# Fitting a minibinder to a DUF306 domain

The site on this Paracoccaceae DUF306 domain-containing protein posed a mixed chemical problem: its strands present aliphatic and aromatic side chains among charged ones. A helical partner had to cover the greasy surface without stranding the charges.

Target sequence: MFRLALILAMLAQPAAAQSLASRFTGIWRGDGIETGGTRWAMTLFLRPDGAVVDYPDFPCSAYWTLGSESDGRLFATEHLVAGRTLCADDLRVMIRSDGRQGLLIEWTYPDGSVSAVAQLARQ

Starting 87-residue minibinder: MSIEELKELLEEAKELLEEGEEDSEEAKEIYEIIEGEDLESLAKAFEEGDEDLISVLSKISSFENLPESFRERVMEFALDFIQSIRR

Here is the predicted structure of the unmutated complex.
Amino acid sequence: MFRLALILAMLAQPAAAQSLASRFTGIWRGDGIETGGTRWAMTLFLRPDGAVVDYPDFPCSAYWTLGSESDGRLFATEHLVAGRTLCADDLRVMIRSDGRQGLLIEWTYPDGSVSAVAQLARQ
Amino acid sequence: MSIEELKELLEEAKELLEEGEEDSEEAKEIYEIIEGEDLESLAKAFEEGDEDLISVLSKISSFENLPESFRERVMEFALDFIQSIRR
Repeated sequence: MFRLALILAMLAQPAAAQSLASRFTGIWRGDGIETGGTRWAMTLFLRPDGAVVDYPDFPCSAYWTLGSESDGRLFATEHLVAGRTLCADDLRVMIRSDGRQGLLIEWTYPDGSVSAVAQLARQ
Repeated sequence: MSIEELKELLEEAKELLEEGEEDSEEAKEIYEIIEGEDLESLAKAFEEGDEDLISVLSKISSFENLPESFRERVMEFALDFIQSIRR
């Protein structure tokens, strides 16, 4: 009973004791949908110190530099890595819980307009 | 994170693809990347801090037909590599 009470007290603690980057750590997969309707697959490998992203439909992969956390949202910058092909770079990324067991991702251009959104499931 | 670990991961990926008799388009793409850029070329990318290595590691890490524990080792290597080149 004493150990159960401690567990319940820890569960009652807000997630503020743990960063979103730590909470979202894992392997996530799903599809992105661009504003223009183009759909593409992605795999996100997230750790507290950064992320690696694969886009199997493109000649590019990416890594993310994780930044601030605010109001349940984790912000990042996407750095596209291309073999011999230059890809677009420096999109802003917002990551949040979808309210269930998944993630919602939003990419925005520097001017704030939305480039794409994605819904990911933990693998 | 070392060049020896990279070479071991790439050889293990190749062996797992061959043992699994994988014939999907994704498996062929990964195999061709490893074979087309021999281990020495990828080792050079590692030594030079060439971000193109991240693309190779990402594709290997995302291939679901490889064991999850192996894919996680590749992903951890990729993240360590990224940190080493960001300074």

All structures and outcomes were computed, and none was confirmed by experiment. Each design was compared with the best so far, the working design, and substitutions were carried forward only where stated.

## E51W + E76Q

Engineered into the starting binder, E51W + E76Q was predicted to loosen binding sharply. Binder Glu51 had hydrogen-bonded to target Tyr63, and Glu76 had formed a salt bridge with target Arg47. The variant could not be placed reliably, and neither substitution could be blamed separately.

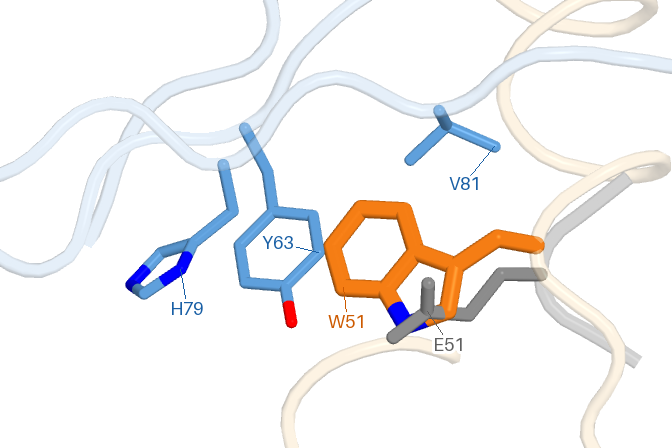
E51W laid onto the earlier pose near target Tyr63, His79 and Val81, with the old side chain gray, the new orange and target residues blue. The close-ups each come from a single predicted structure, whose polar contacts are dashed; the text counts only contacts that most of the models share.

## E64S + E76R

The E64S + E76R variant was predicted to associate less readily. Binder Glu64, in a loop, had paired with target Arg29, and Glu76 with target Arg47. The new pose was uncertain, but removing both acids and adding a cation plausibly suited these arginines poorly.

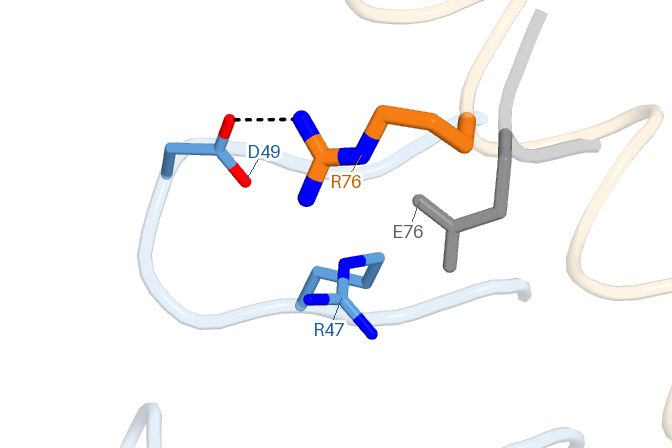
E76R near target Arg47 and Asp49.

## R71Q

Introduced into the binder, R71Q improved the computed affinity and was carried forward. Arg71, on helix 5, had sat close to target Arg29. Neutral glutamine presumably relieved that repulsion, while touching target Ile27 and hydrogen-bonding to target Gln123. Binder Glu68 also settled against Ile27.

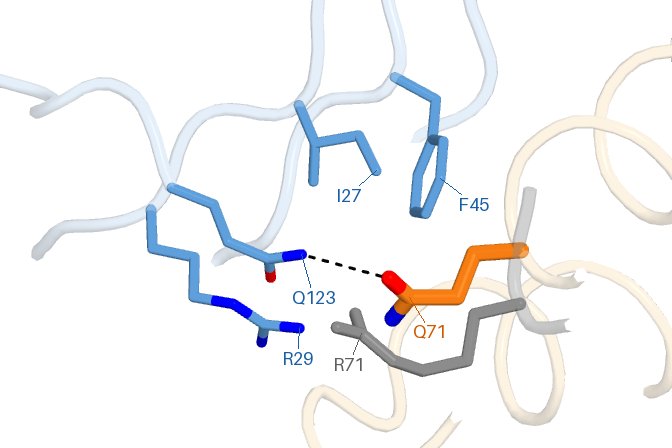
R71Q among target Ile27, Arg29, Phe45 and Gln123.

## E68T + R86I

In the working design, E68T + R86I roughly preserved predicted binding. The shorter Thr68 only grazed target Ile27, while Ile86 rested on target Tyr63 as arginine had. Binder Gln71 lost its hydrogen bond to target Gln123, at no evident net cost.

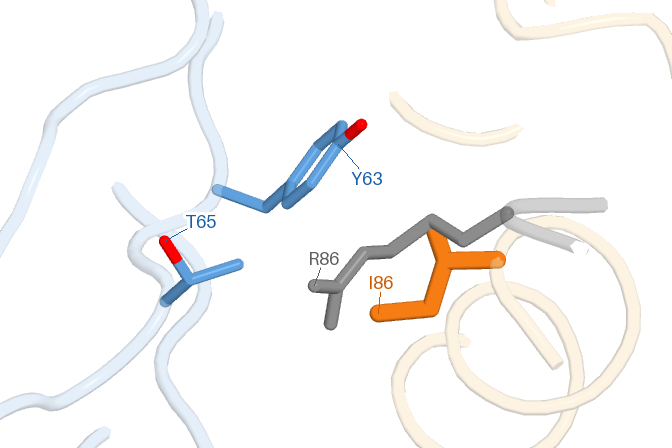
R86I beside target Tyr63 and Thr65.

## E29D + E51L

The E29D + E51L variant associated less readily in the model. Binder position 29 made no lasting contact with either acid. On helix 4, Leu51 leaned on target Val81, which Glu51 had only brushed in the working design, but binder Ile54 lost target Tyr63, perhaps outweighing that gain.

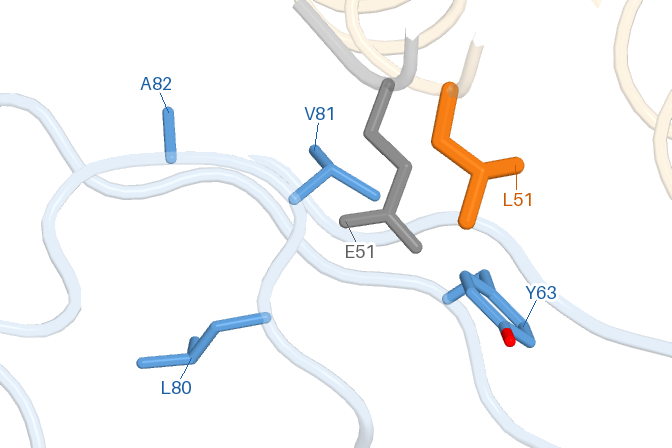
E51L near target Tyr63, Leu80, Val81 and Ala82.

## E64P + R86K

Together, E64P + R86K compromised the predicted affinity. Proline gave up the salt bridge to target Arg29, whereas Lys86 stayed against target Tyr63. The lost charge pair seemed the likelier cause, and a new hydrogen bond from binder Lys59 to the backbone of target Cys60 did not compensate.

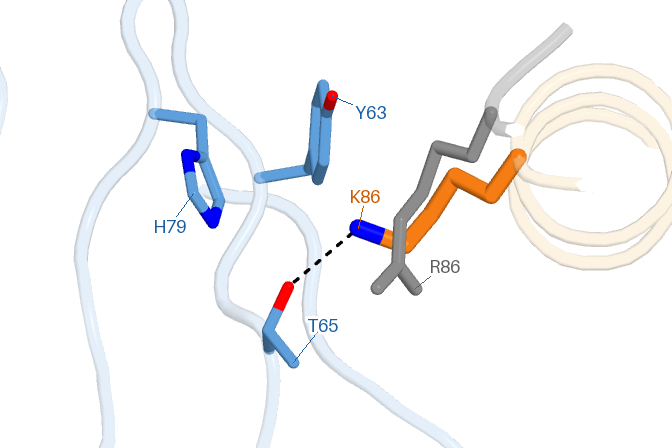
R86K near target Tyr63, Thr65 and His79.

## D52M + S62Y

Built into the working design, D52M + S62Y loosened modelled binding. Binder position 52 remained peripheral. Tyr62 kept its backbone hydrogen bond to target Arg29 but lost serine's hydrogen bond to target Asp54 and contact with target Phe45, suggesting a space suited to a small hydroxyl side chain. Binder Glu68 also left target Ile27.

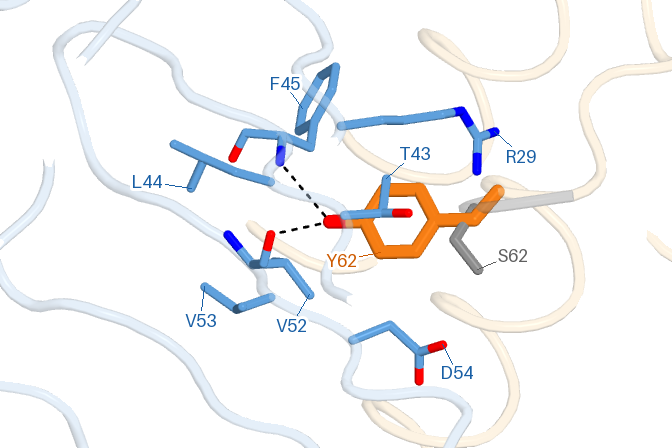
S62Y among target Arg29, Thr43, Phe45 and Asp54.

## E29A + I54L

The E29A + I54L variant was predicted to associate far less readily. Binder Glu29 lay outside the interface, while Ile54 had nestled against target Tyr63 and Val81. Leucine's different branching may have fitted badly, but no dependable pose emerged to test this.

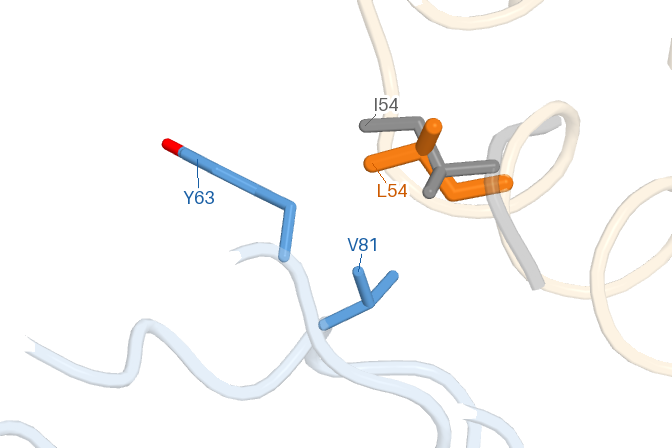
I54L laid onto the earlier pose beside target Tyr63 and Val81.

## S58L

Introduced alone, S58L severely compromised the computed affinity. Binder Ser58, on helix 4, had hydrogen-bonded to target Ser61. Leucine lacks the hydroxyl and needs more room, which these surroundings may not have offered, though its placement was uncertain.

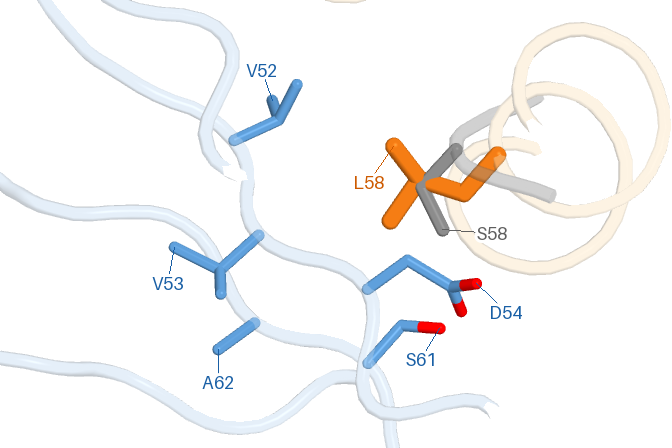
S58L near target Val52, Asp54 and Ser61.

## E76N

Engineered into the working design, E76N left predicted binding about the same. Asn76 hydrogen-bonded to target Arg47, and binder Asp80 took over the salt bridge, apparently keeping that charge satisfied. Binder Ser62 lost its hydrogen bond to target Asp54, and Glu68 its contact with target Ile27.

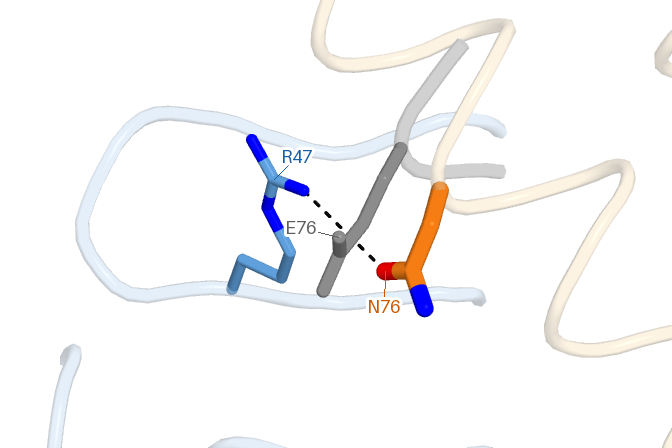
E76N beside target Arg47.

## M75W

The M75W variant was expected to associate less readily. Binder Met75 had lain against target Phe45 and Arg47; tryptophan touched Phe45 and target Val52 instead. The rigid ring may have disturbed helix 5, since binder Glu68 left target Ile27 and Glu76 lost its salt bridge.

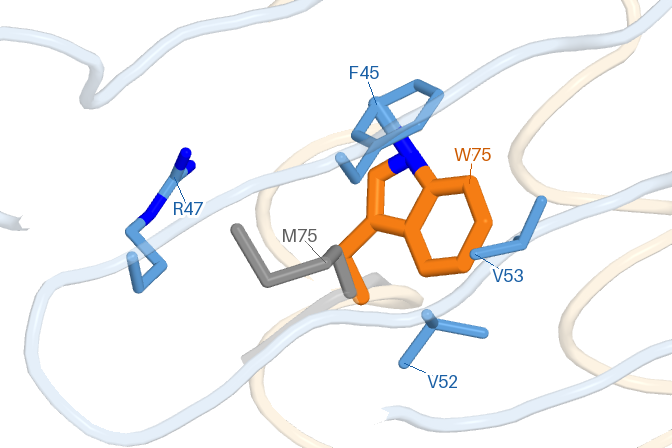
M75W among target Phe45, Arg47, Val52 and Val53.

## E51W + S55I

Placed in the binder, E51W + S55I greatly reduced the predicted affinity. Both original residues had only skimmed the surface around target Val81, and the variant had no trustworthy pose. Both designs containing Trp51 fared badly, hinting at excess bulk, although it was never tested alone.

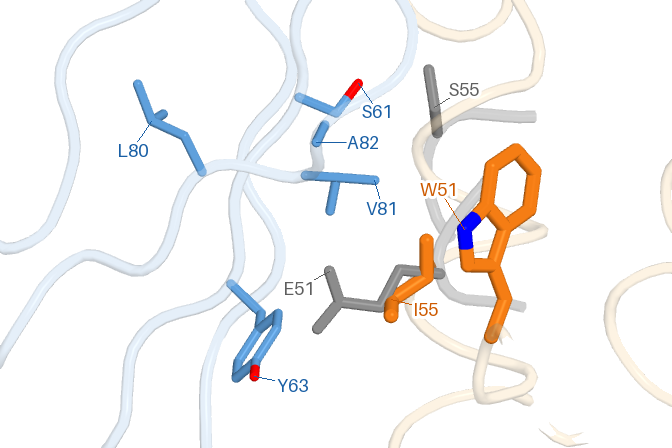
E51W + S55I laid onto the earlier pose near target Ser61, Tyr63 and Val81.

## K59V

In the working design, K59V loosened computed binding sharply. Binder Lys59 had lain along target Asp54 and formed a salt bridge with it. The variant's pose was unresolved, but valine offers neither that reach nor that charge, a likely explanation.

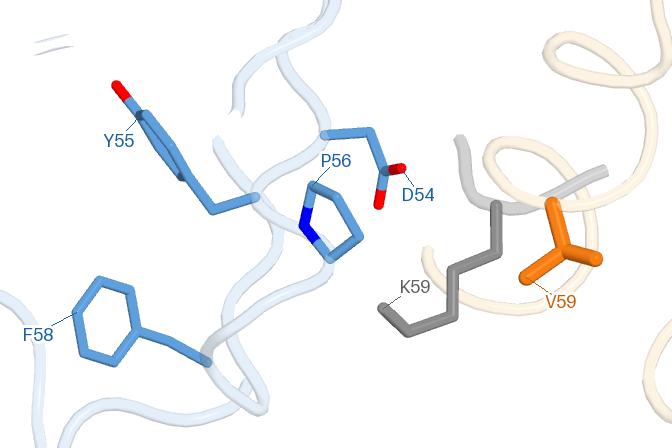
K59V near target Asp54, Tyr55, Pro56 and Phe58.

## E51K + F63D

The E51K + F63D variant associated far less readily in the prediction. Lys51 gained a hydrogen bond to target Tyr63, while binder loop position 63 lost its faint contact with target Arg29. Binder Glu68 and Gln71 also released target Ile27 and Gln123, respectively. These changes hardly explained so large a drop.

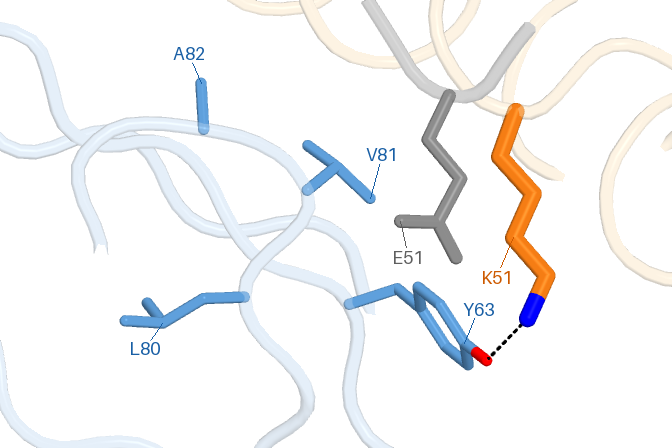
E51K near target Tyr63, Leu80, Val81 and Ala82.

## S61G + N65K

Introduced together, S61G + N65K badly compromised the modelled affinity. Binder Ser61 had touched target Phe45, while Asn65 had no regular partner. Glycine may have destabilized helix 4, but without a credible pose the cause remained open.

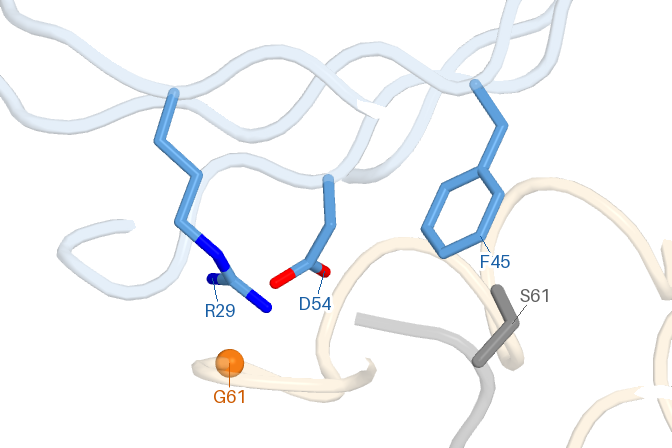
S61G laid onto the earlier pose near target Arg29, Phe45 and Asp54.

## F63Y + L79P

Engineered into the working design, F63Y + L79P was predicted to weaken binding greatly. Binder Phe63 had been marginal to the interface, but Leu79 had covered target Arg47, Gly50, Ala51 and Val52. Proline probably sacrificed that packing and distorted helix 5, though no pose could be settled.

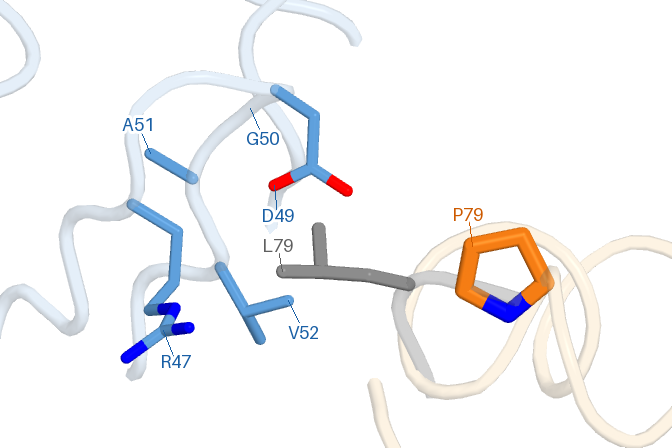
L79P laid onto the earlier pose near target Arg47, Gly50, Ala51 and Val52.

## D52T + E76N

The D52T + E76N variant was predicted to associate more readily and became the working design. Binder Asn76 and Asp80 again shared target Arg47, while Thr52 lost aspartate's glancing contacts around target Val81. Since E76N alone had been neutral, the gain seemed to need D52T, for reasons its contacts did not reveal.

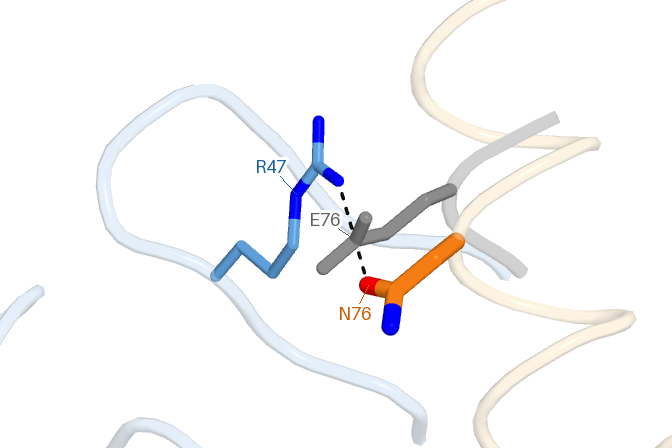
E76N, in the design containing D52T, beside target Arg47.

## E68L + S84A

Introduced into the binder, E68L + S84A improved the computed affinity, and both were retained. Leu68 touched target Gln123 as well as Ile27, plausibly a better hydrophobic match than glutamate. Position 84 stayed off the target, though alanine favors helices. Target Arg29 now hydrogen-bonded to binder Gln71, which left Gln123, and to the backbone of binder Ser61 instead of Ser62. At target Phe45, binder Asn76 made contact as Ser61 withdrew.

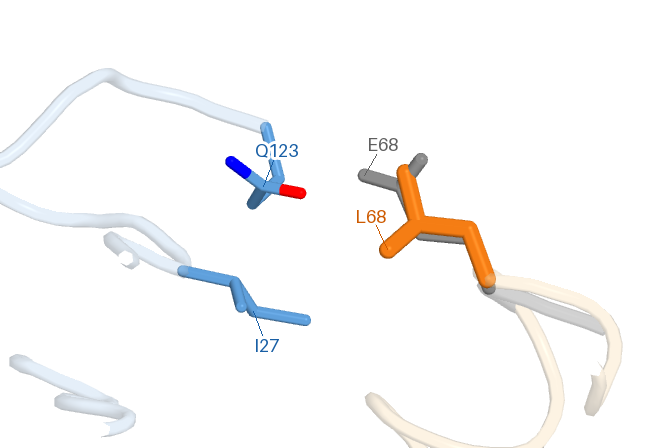
E68L beside target Ile27 and Gln123.

## I54V + S58L

Added to the working design, I54V + S58L tightened predicted binding, and both were kept. Binder Val54 still touched target Val81. Leu58 gave up the hydrogen bond to target Ser61 but reached target Val52 while staying against Asp54. Binder Glu51 gained a salt bridge to target Arg84, and Arg86 a hydrogen bond to target Tyr63.

S58L alone had fared very badly. The smaller Val54, a helical turn away, may have made room, although the intervening substitutions could also have mattered.

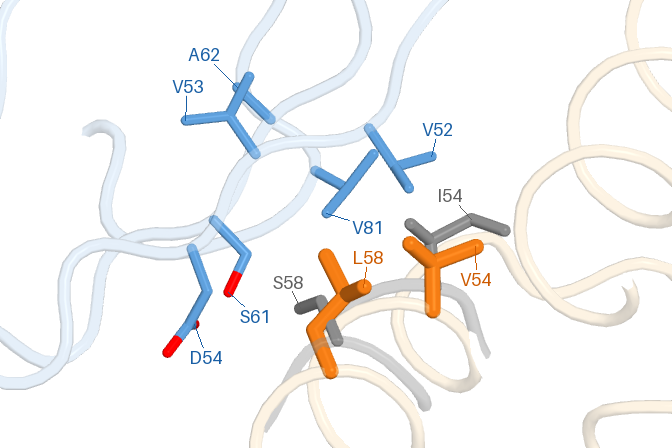
I54V + S58L near target Val52, Asp54, Ser61 and Val81.

## The final design

The best design combined D52T, I54V, S58L, E68L, R71Q, E76N and S84A. It was predicted to bind far better than the starting binder, with a confidently modelled interface.

Final sequence: MSIEELKELLEEAKELLEEGEEDSEEAKEIYEIIEGEDLESLAKAFEEGDETLVSVLLKISSFENLPLSFQERVMNFALDFIQAIRR

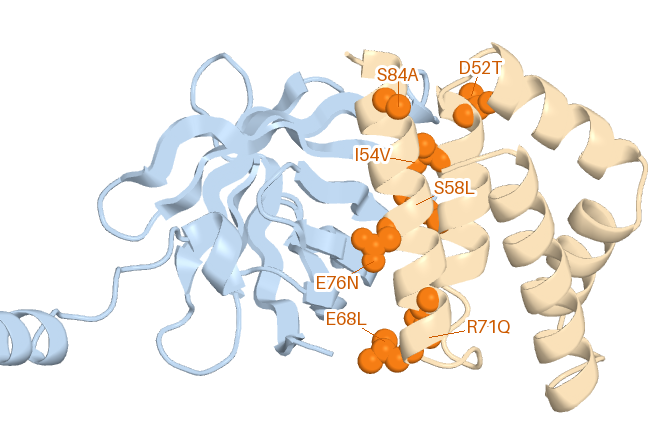
The final complex, with the target pale blue, the binder pale orange and side chains that differ from the start as orange spheres.

## What the target wants

The predictions favored hydrophobic cover from binder helices 4 and 5: Leu68 over target Ile27, flexible Met75 and Leu79 around target Phe45, Leu58 on target Val52 in company with compact Val54 on target Val81, and Ile82 on target Tyr63.

They also favored a partner for each nearby charge. Target Asp54 took binder Lys59 and the small hydroxyl of Ser62. Target Arg29 took Glu64 and neutral Gln71, target Arg47 took Asn76 and Asp80, and target Arg84 took Glu51.

They disfavored cations facing Arg29 or Arg47, loss of binder Lys59 or Glu64, large rings at binder positions 51, 62 and 75, and glycine or proline in the contacting helices. Much of this came from paired substitutions and remained inference, and Leu58 showed how strongly a side chain's predicted value could depend on the rest of the binder.